Researcher: The target is a phosphoesterase from Lachnospiraceae: MMKILIVSDTHGRDEVLRKVIGIEEPVDMLIHLGDTVGSEKRIEQMLKVKTAFFTVKGNNDFSATLDERKEINIGKYKILLVHGHRHGVYAGTQHLKDEAISKDYDIVMYGHTHVPHYENENGIIILNPGSISYPRQRGNIGTYMVMNIDPPDTPKIVLKFLDDEHTVIDLSK

The starting design is a 67-residue minibinder: MEEVKRAFREALSEIMKDKVLGGKINQLMFAIVYEAYRLAGKEERKRLKEIFEAYLDVFKELQKENQ

Predicted complex (target, then binder):
Amino acid sequence: MMKILIVSDTHGRDEVLRKVIGIEEPVDMLIHLGDTVGSEKRIEQMLKVKTAFFTVKGNNDFSATLDERKEINIGKYKILLVHGHRHGVYAGTQHLKDEAISKDYDIVMYGHTHVPHYENENGIIILNPGSISYPRQRGNIGTYMVMNIDPPDTPKIVLKFLDDEHTVIDLSK
Amino acid sequence: MEEVKRAFREALSEIMKDKVLGGKINQLMFAIVYEAYRLAGKEERKRLKEIFEAYLDVFKELQKENQ
């Protein structure tokens, strides 16, 4: 079983992410879908040595070393990571879905909108964890996702809210 | 909750025969629930979770029926 923590759009405010990493340990992989805004090394330092870290370049990231897209494989799943700012994600996920079909991605993960999203159509999963970032306004609640991969089972994916109850919604049931 | 699931099924059954429209409705529901959740108090959040889970169950059932 592999446990993957999926977050996005921290915008340099990493204290909430540090807390979530501690809550979710042990974690095999952290995926950050962009707009770290300069904190990618600090985020990596929060992780245990064995925890893999993947991130992508968002529209507010100016690092020359970050890639705008990454392809990773976890077991049989071919996964595309993008921030989404160049994929029309405010208008829907059709561009990402078309790319998944064209290039045989099983899972596409994006960020940018700060609104969680999940869809699974014919085995192609497209998801956005929302923003885990510290509240920009009073009352704002961060979100993130946890994915568990335990072949031969399909991925188990939950959406978590950073409210006092730590609300969990099972998206993959 | 059976009443809530029935209401969703009645509202969505014809709409979701159009996969594009169904997908747009799903995206809208995530946005609405997220905003409602942000503004709600503790007890309202508990009820919102139950309602959203009922929606997700019904959406998945209808999606499967329309394959």

Where do they meet?

Modeller: Binder helix 2 lies against target P116 to Y118 and reaches a patch around I141 and F161. Helix 3 follows the target's C-terminal stretch, E165 to K173. All structures and binding effects here come from computational prediction rather than laboratory measurement.

Researcher: The first trial is K49A+F52Y+K60R, in helix 3. Binder K49 and K60 hydrogen-bond to the backbones of target V168 and K173, respectively, and F52 rests against target I169. Does binding improve over the start?

Modeller: No, predicted binding declines sharply, and the binder has no reliable placement. Losing the K49 backbone bond may contribute, but the substitutions cannot be separated here. The start remains the running best.

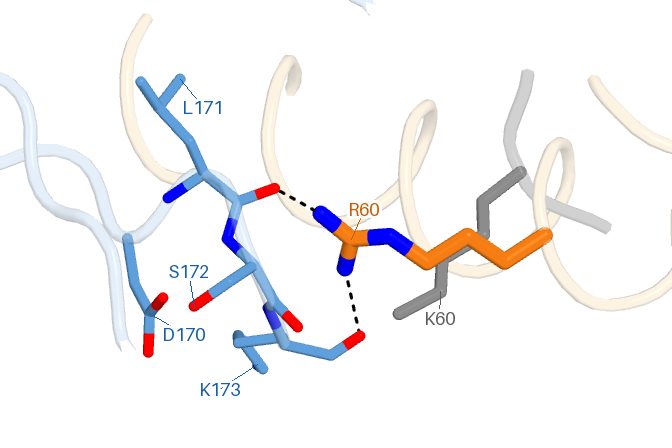
K60R beside target D170 to K173, with the old side chain gray, the new one orange and target residues blue. Here and below, any dashes link polar atoms that lie close in one sampled model; only those that persist from model to model count as bonds in the text.

Researcher: In helix 2, binder Y37 touches target I141, F161, D163 and T167, hydrogen-bonding to D163 and T167. Determine whether binding rises after Y37F.

Modeller: Yes, it is predicted to rise, and Y37F joins the running best. Phenylalanine gives up the hydrogen bonds but stays against target F161 and T167. Binder R45 now meets target D163, and binder D57 forms a salt bridge with target K173. Perhaps the hydroxyl's bonds do not repay the cost of removing it from water in this partly hydrophobic patch.

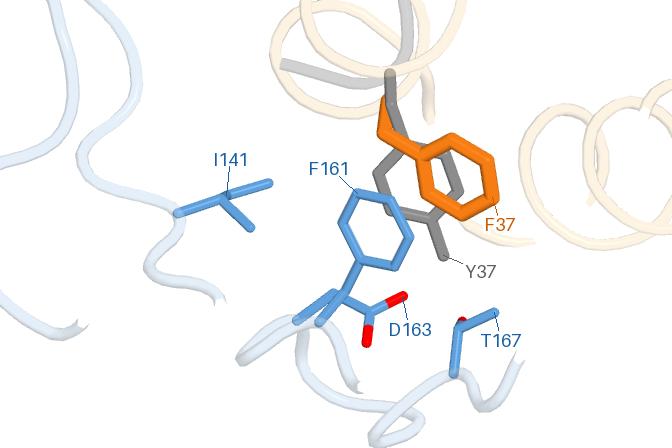
Y37F among target I141, F161, D163 and T167.

Researcher: Binder A31, in helix 2, only grazes target V115. A31E: keep or toss?

Modeller: Either, as predicted binding is about the same, so the running best retains alanine. Glutamate also just brushes target V115, and a new contact between binder Y34 and that valine brings no evident benefit.

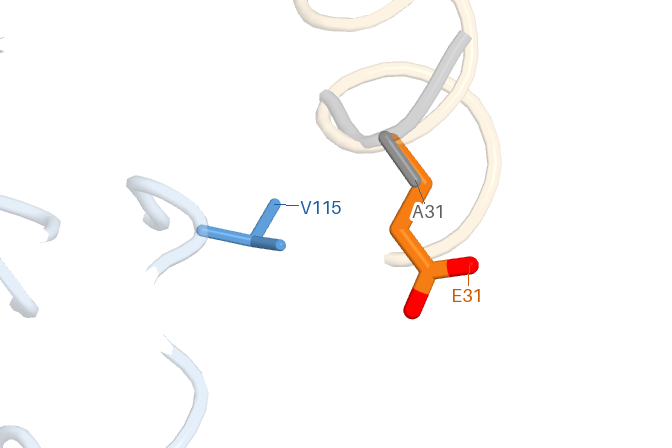
A31E next to target V115.

Researcher: Binder A7, in helix 1, makes no lasting contact with the target. Does A7L strengthen or weaken the complex?

Modeller: It does neither appreciably in the prediction, and is not carried forward. Leucine also stays off the interface, which probably explains the indifference, although binder R38 loses a hydrogen bond to the backbone of target R138.

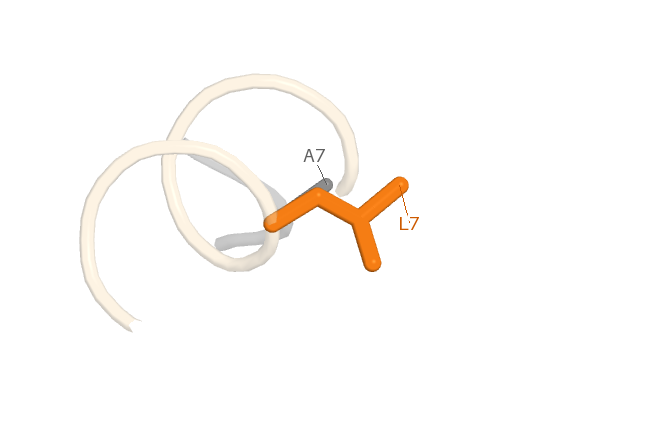
A7L, with no target residue near enough to draw.

Researcher: In helix 2, binder A31 grazes target V115, R38 touches target Q137 and bonds to the target's R138 backbone, and L39 has no steady partner. Is A31E+R38K+L39K beneficial, detrimental or neutral?

Modeller: Beneficial for predicted binding, and all three enter the running best. Binder K38 settles against target N140, while E31 remains marginal and K39 stays off the target. Binder Y34 gains contact with target V115, and binder K42 a salt bridge with target E165. Since A31E alone is neutral, the gain probably involves one or both lysines, possibly together with E31.

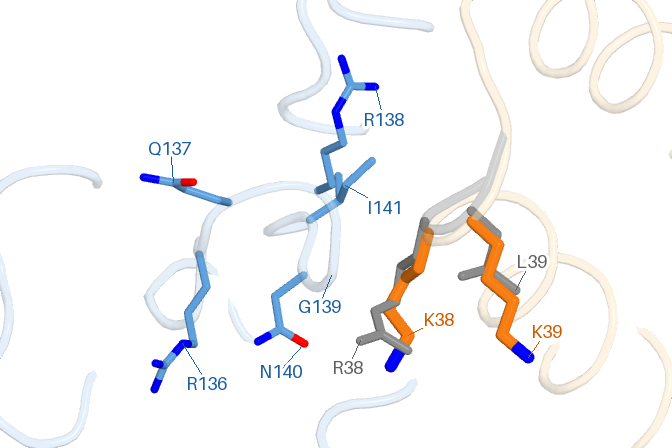
R38K and L39K near target R136 to I141.

Researcher: Next is L56F+D57E+Q63R, in helix 3. Binder L56 skims target I169 to L171, D57 only brushes target K173 in the current model, and Q63 bonds to the backbone of target N120. Does binding improve over the running best?

Modeller: No, predicted binding declines steeply, and the set is dropped. F56 leans on target Y118 and L171, while E57 has no steady contact. R63 trades the backbone bond for a salt bridge with target E121, but lies near the positive target K97. That repulsion and the lost bond may outweigh the additions.

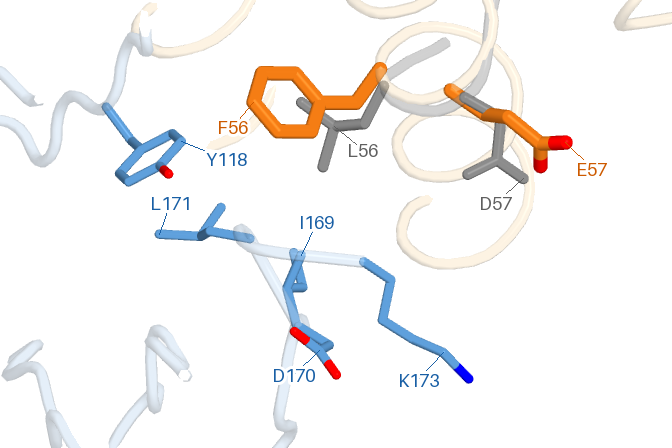
L56F and D57E with target Y118, I169, D170, L171 and K173.

Researcher: Binder Y34 lies against target V115, P116 and T143 and bonds to the I141 backbone. F37 covers the patch around target F161, and Q63 bonds to target N120. Does binding rise after Y34W+F37Y+Q63L?

Modeller: No, it falls a long way in the prediction, with no dependable docking, so none is kept. Tryptophan may fit poorly in the tyrosine's space, the hydroxyl returns at 37, and leucine's side chain cannot hydrogen-bond. Any of these could contribute.

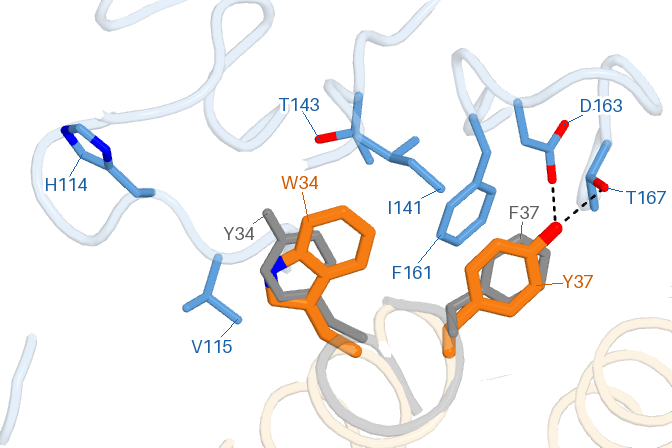
Y34W and F37Y with target residues including V115, I141, T143 and F161.

Researcher: Binder Q27, in helix 2, touches target H117 and bonds to the V89 backbone. E31 skims target V115, and Y34 sits against target V115, P116 and T143. Q27E+E31R+Y34R: keep or toss?

Modeller: Toss; predicted binding is far worse, and the binder's position becomes uncertain. Replacing an aromatic ring with a charged group beside valine and proline is a plausible cause, though all three substitutions alter charge.

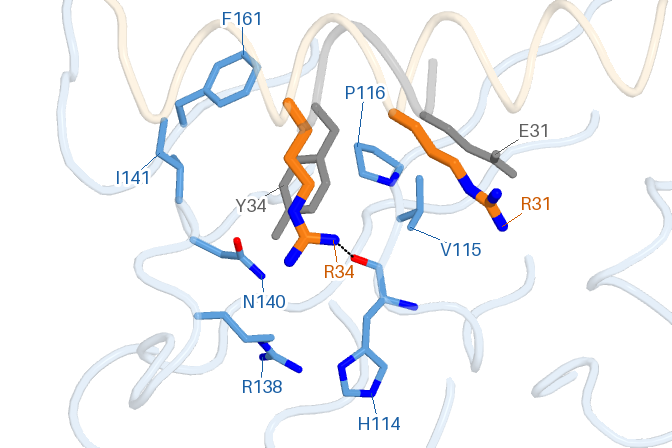
Y34R and E31R with target residues including V115, P116, R138 and I141.

Researcher: Binder F30, in helix 2, nestles among target P116, H117, Y118 and L171. Q27 meets target V89 and H117, and D57 brushes target K173. Does Q27Y+F30V+D57K strengthen or weaken the complex?

Modeller: It greatly weakens the modelled complex and is discarded. No trustworthy arrangement emerges. Valine may leave the ring's space underfilled, and K57 could repel target K173, but this trial isolates neither effect.

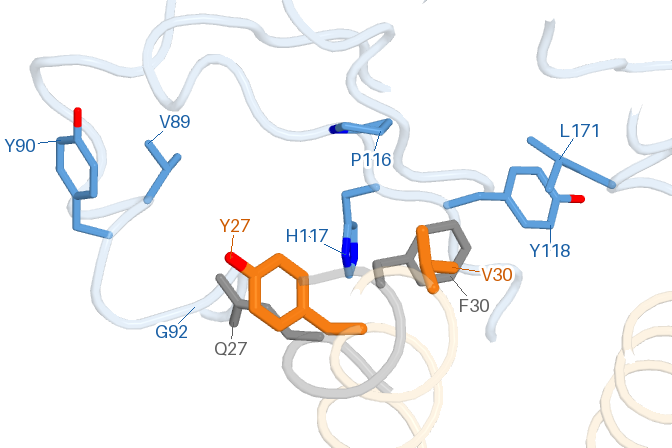
Q27Y and F30V with target residues including V89, P116, H117, Y118 and L171.

Researcher: Binder N26, in helix 2, bonds to the backbone of target Y118. In helix 3, Q63 does likewise with target N120, and E53 lightly touches target V168 to D170 and K173. Choose a label for N26L+E53Y+Q63N: beneficial, detrimental or neutral.

Modeller: Strongly detrimental to predicted binding, so the running best stands. L26 contacts target H117 and E119. Y53 lies along target I169, D170 and K173, bonding to the D170 backbone, while the shorter N63 hardly reaches target N120. The original backbone bonds from 26 and 63 vanish, and the added packing apparently cannot compensate.

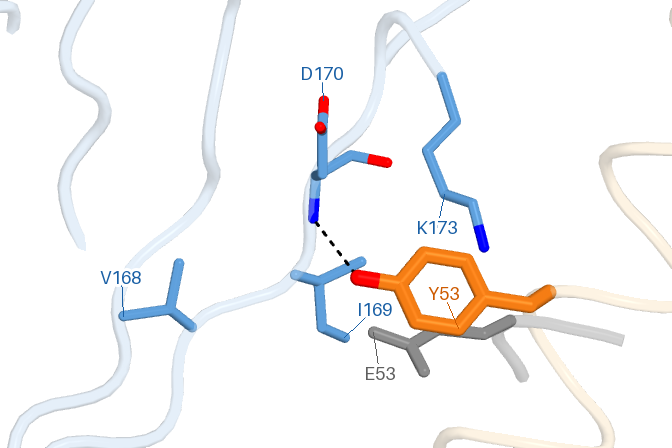
E53Y beside target V168, I169, D170 and K173.

Researcher: Now F30V alone removes the ring lying against target P116, H117, Y118 and L171. Is binding better than in the running best?

Modeller: No, predicted binding declines drastically, so F30 stays. This substitution is enough to leave the binder without a reliable placement. Valine is hydrophobic too, but probably too short to span these residues, and its branched side chain suits helices less well.

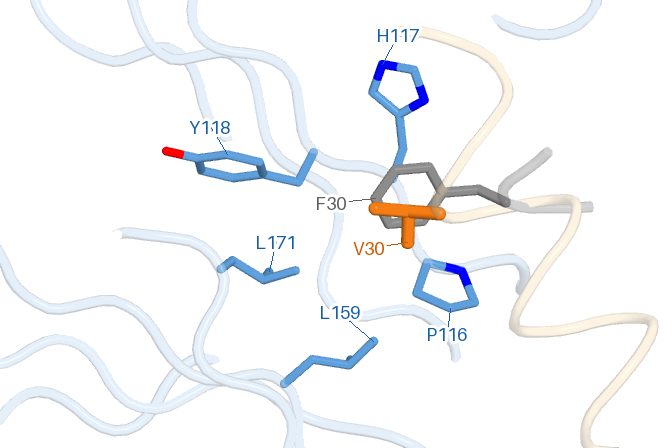
F30V among target P116, H117, Y118, L159 and L171.

Researcher: Binder K49 rests on target T167 and bonds to the V168 backbone. Determine whether binding rises after K49A.

Modeller: No, it is predicted to fall, and K49 is retained. Alanine scarcely reaches target T167 and I169. Binder E53 picks up contact with target I169 and a bond to the D170 backbone, but these seemingly cannot replace the lysine's reach and hydrogen bond.

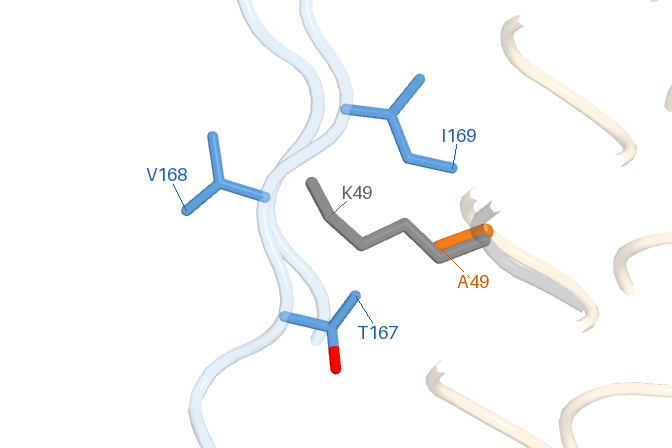
K49A beside target T167, V168 and I169.

Researcher: Binder K5, in helix 1, and G23, in helix 2, have no steady target contacts. Q27 touches target H117 and bonds to the V89 backbone. K5R+G23S+Q27L: keep or toss?

Modeller: Keep; predicted binding improves, making this the running best. S23 hydrogen-bonds to target K97 and E119. L27 loses the backbone bond but stays against target H117, which binder N26 now also touches. R5 remains off the interface, so the serine's bonds and the leucine's packing are likelier explanations, though neither is tested alone.

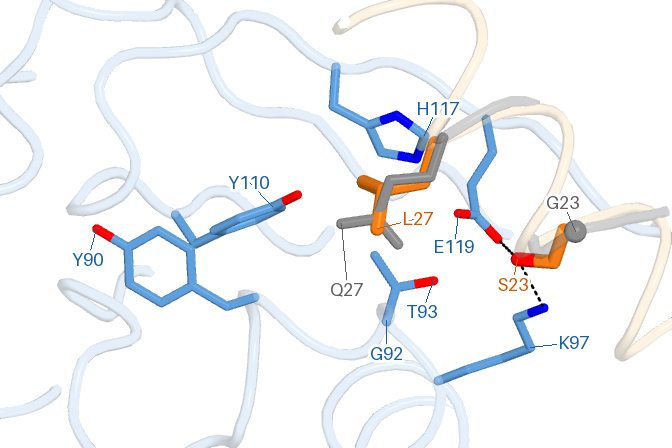
Q27L and G23S with target residues including K97, H117 and E119.

Researcher: Binder R5 has no target partner, S23 bonds to target K97 and E119, and F37 touches target I141, F161, D163 and T167. Does reverting them with R5K+S23G+F37Y strengthen or weaken the complex?

Modeller: It weakens the predicted complex, so the reversions are dropped. Glycine loses the serine's bonds. Y37 regains its bonds to target D163 and T167, while binder R45 loses contact with D163. This fits the earlier preference for phenylalanine and a useful role for serine, without apportioning the loss.

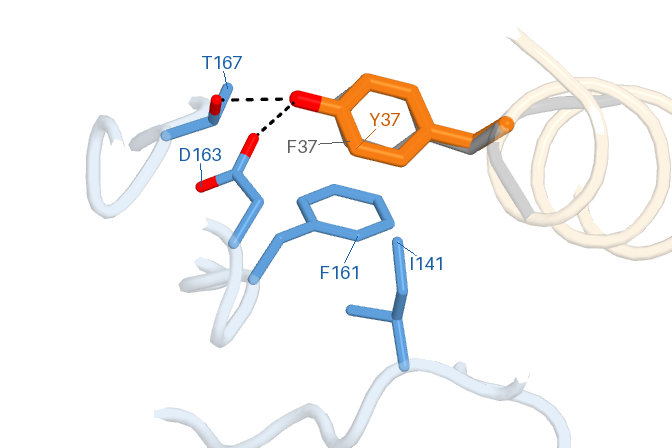
F37Y among target I141, F161, D163 and T167.

Researcher: Binder L27 contacts target H117, while helix 3 residues K42 and R45 touch target E165 and D163, respectively. Is L27R+K42R+R45M beneficial, detrimental or neutral?

Modeller: Highly detrimental in the prediction, and not adopted. R27 touches target G92 and H117 and bonds to the Y90 backbone, R42 forms a salt bridge with target E165, and M45 meets target D163 and T167. However, binder S23, N26 and F30 lose their respective interactions with target E119, H117 and P116. The new contacts may come at the cost of how helix 2 sits.

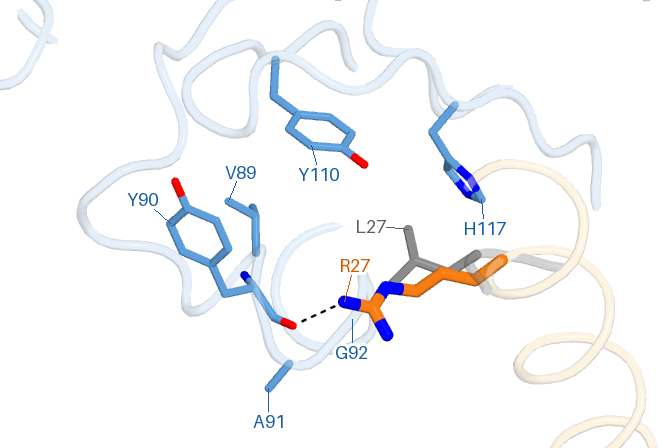
L27R near target V89 to G92, Y110 and H117.

Researcher: Binder R45 touches target D163, L56 lies near target L171, and D57 forms a salt bridge with target K173. Does R45P+L56S+D57E improve binding over the running best?

Modeller: No, predicted binding declines severely, with no credible docking, and the set is rejected. Proline could disrupt helix 3, and serine removes hydrophobic bulk, but their individual effects are unknown.

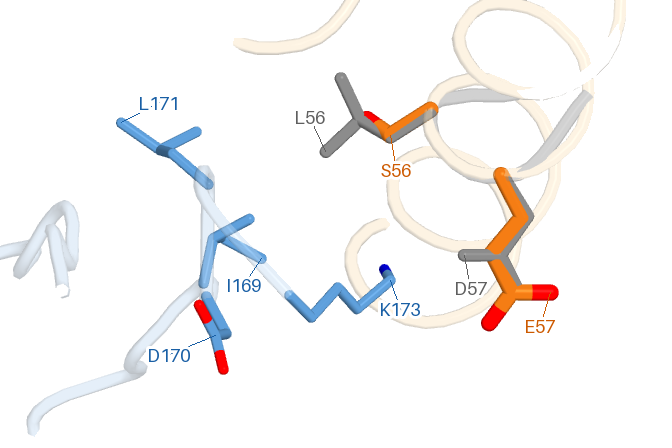
L56S and D57E laid onto the earlier design's pose, beside target I169, D170, L171 and K173.

Researcher: Which design is best overall?

Modeller: The one carrying K5R+G23S+Q27L+A31E+Y37F+R38K+L39K. It is predicted to bind far better than the start, with a confidently modelled interface: MEEVRRAFREALSEIMKDKVLGSKINLLMFEIVYEAFKKAGKEERKRLKEIFEAYLDVFKELQKENQ

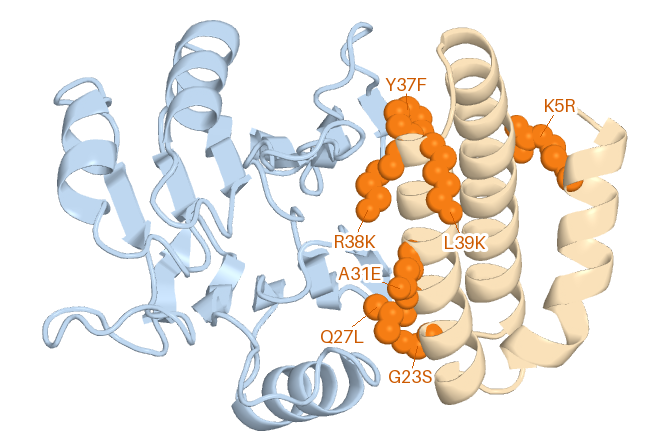
The whole final complex, with the target pale blue, the binder pale orange and side chains that differ from the start as orange spheres.

Researcher: What does this target want from a binder?

Modeller: The predictions favor an aromatic face on helix 2. Single substitutions support F30, against target P116 to Y118 and L171, and phenylalanine over tyrosine at 37, beside target F161. Y34 lies between them, though it is changed only in combinations.

Around that face, they favor polar side chains that reach the target's backbone: most clearly binder K49 to V168, and probably N26 to Y118 and Q63 to N120. Grouped substitutions also support a small hydrogen-bonding serine at 23, leucine at 27 against target H117, and lysine at 38 beside target N140.

They argue against shrinking F30 or K49 and, less directly, against charge at 27 or 34, proline within helix 3, and arginine near target K97. Extra contacts are no assurance of better predicted binding when established ones are lost along the way.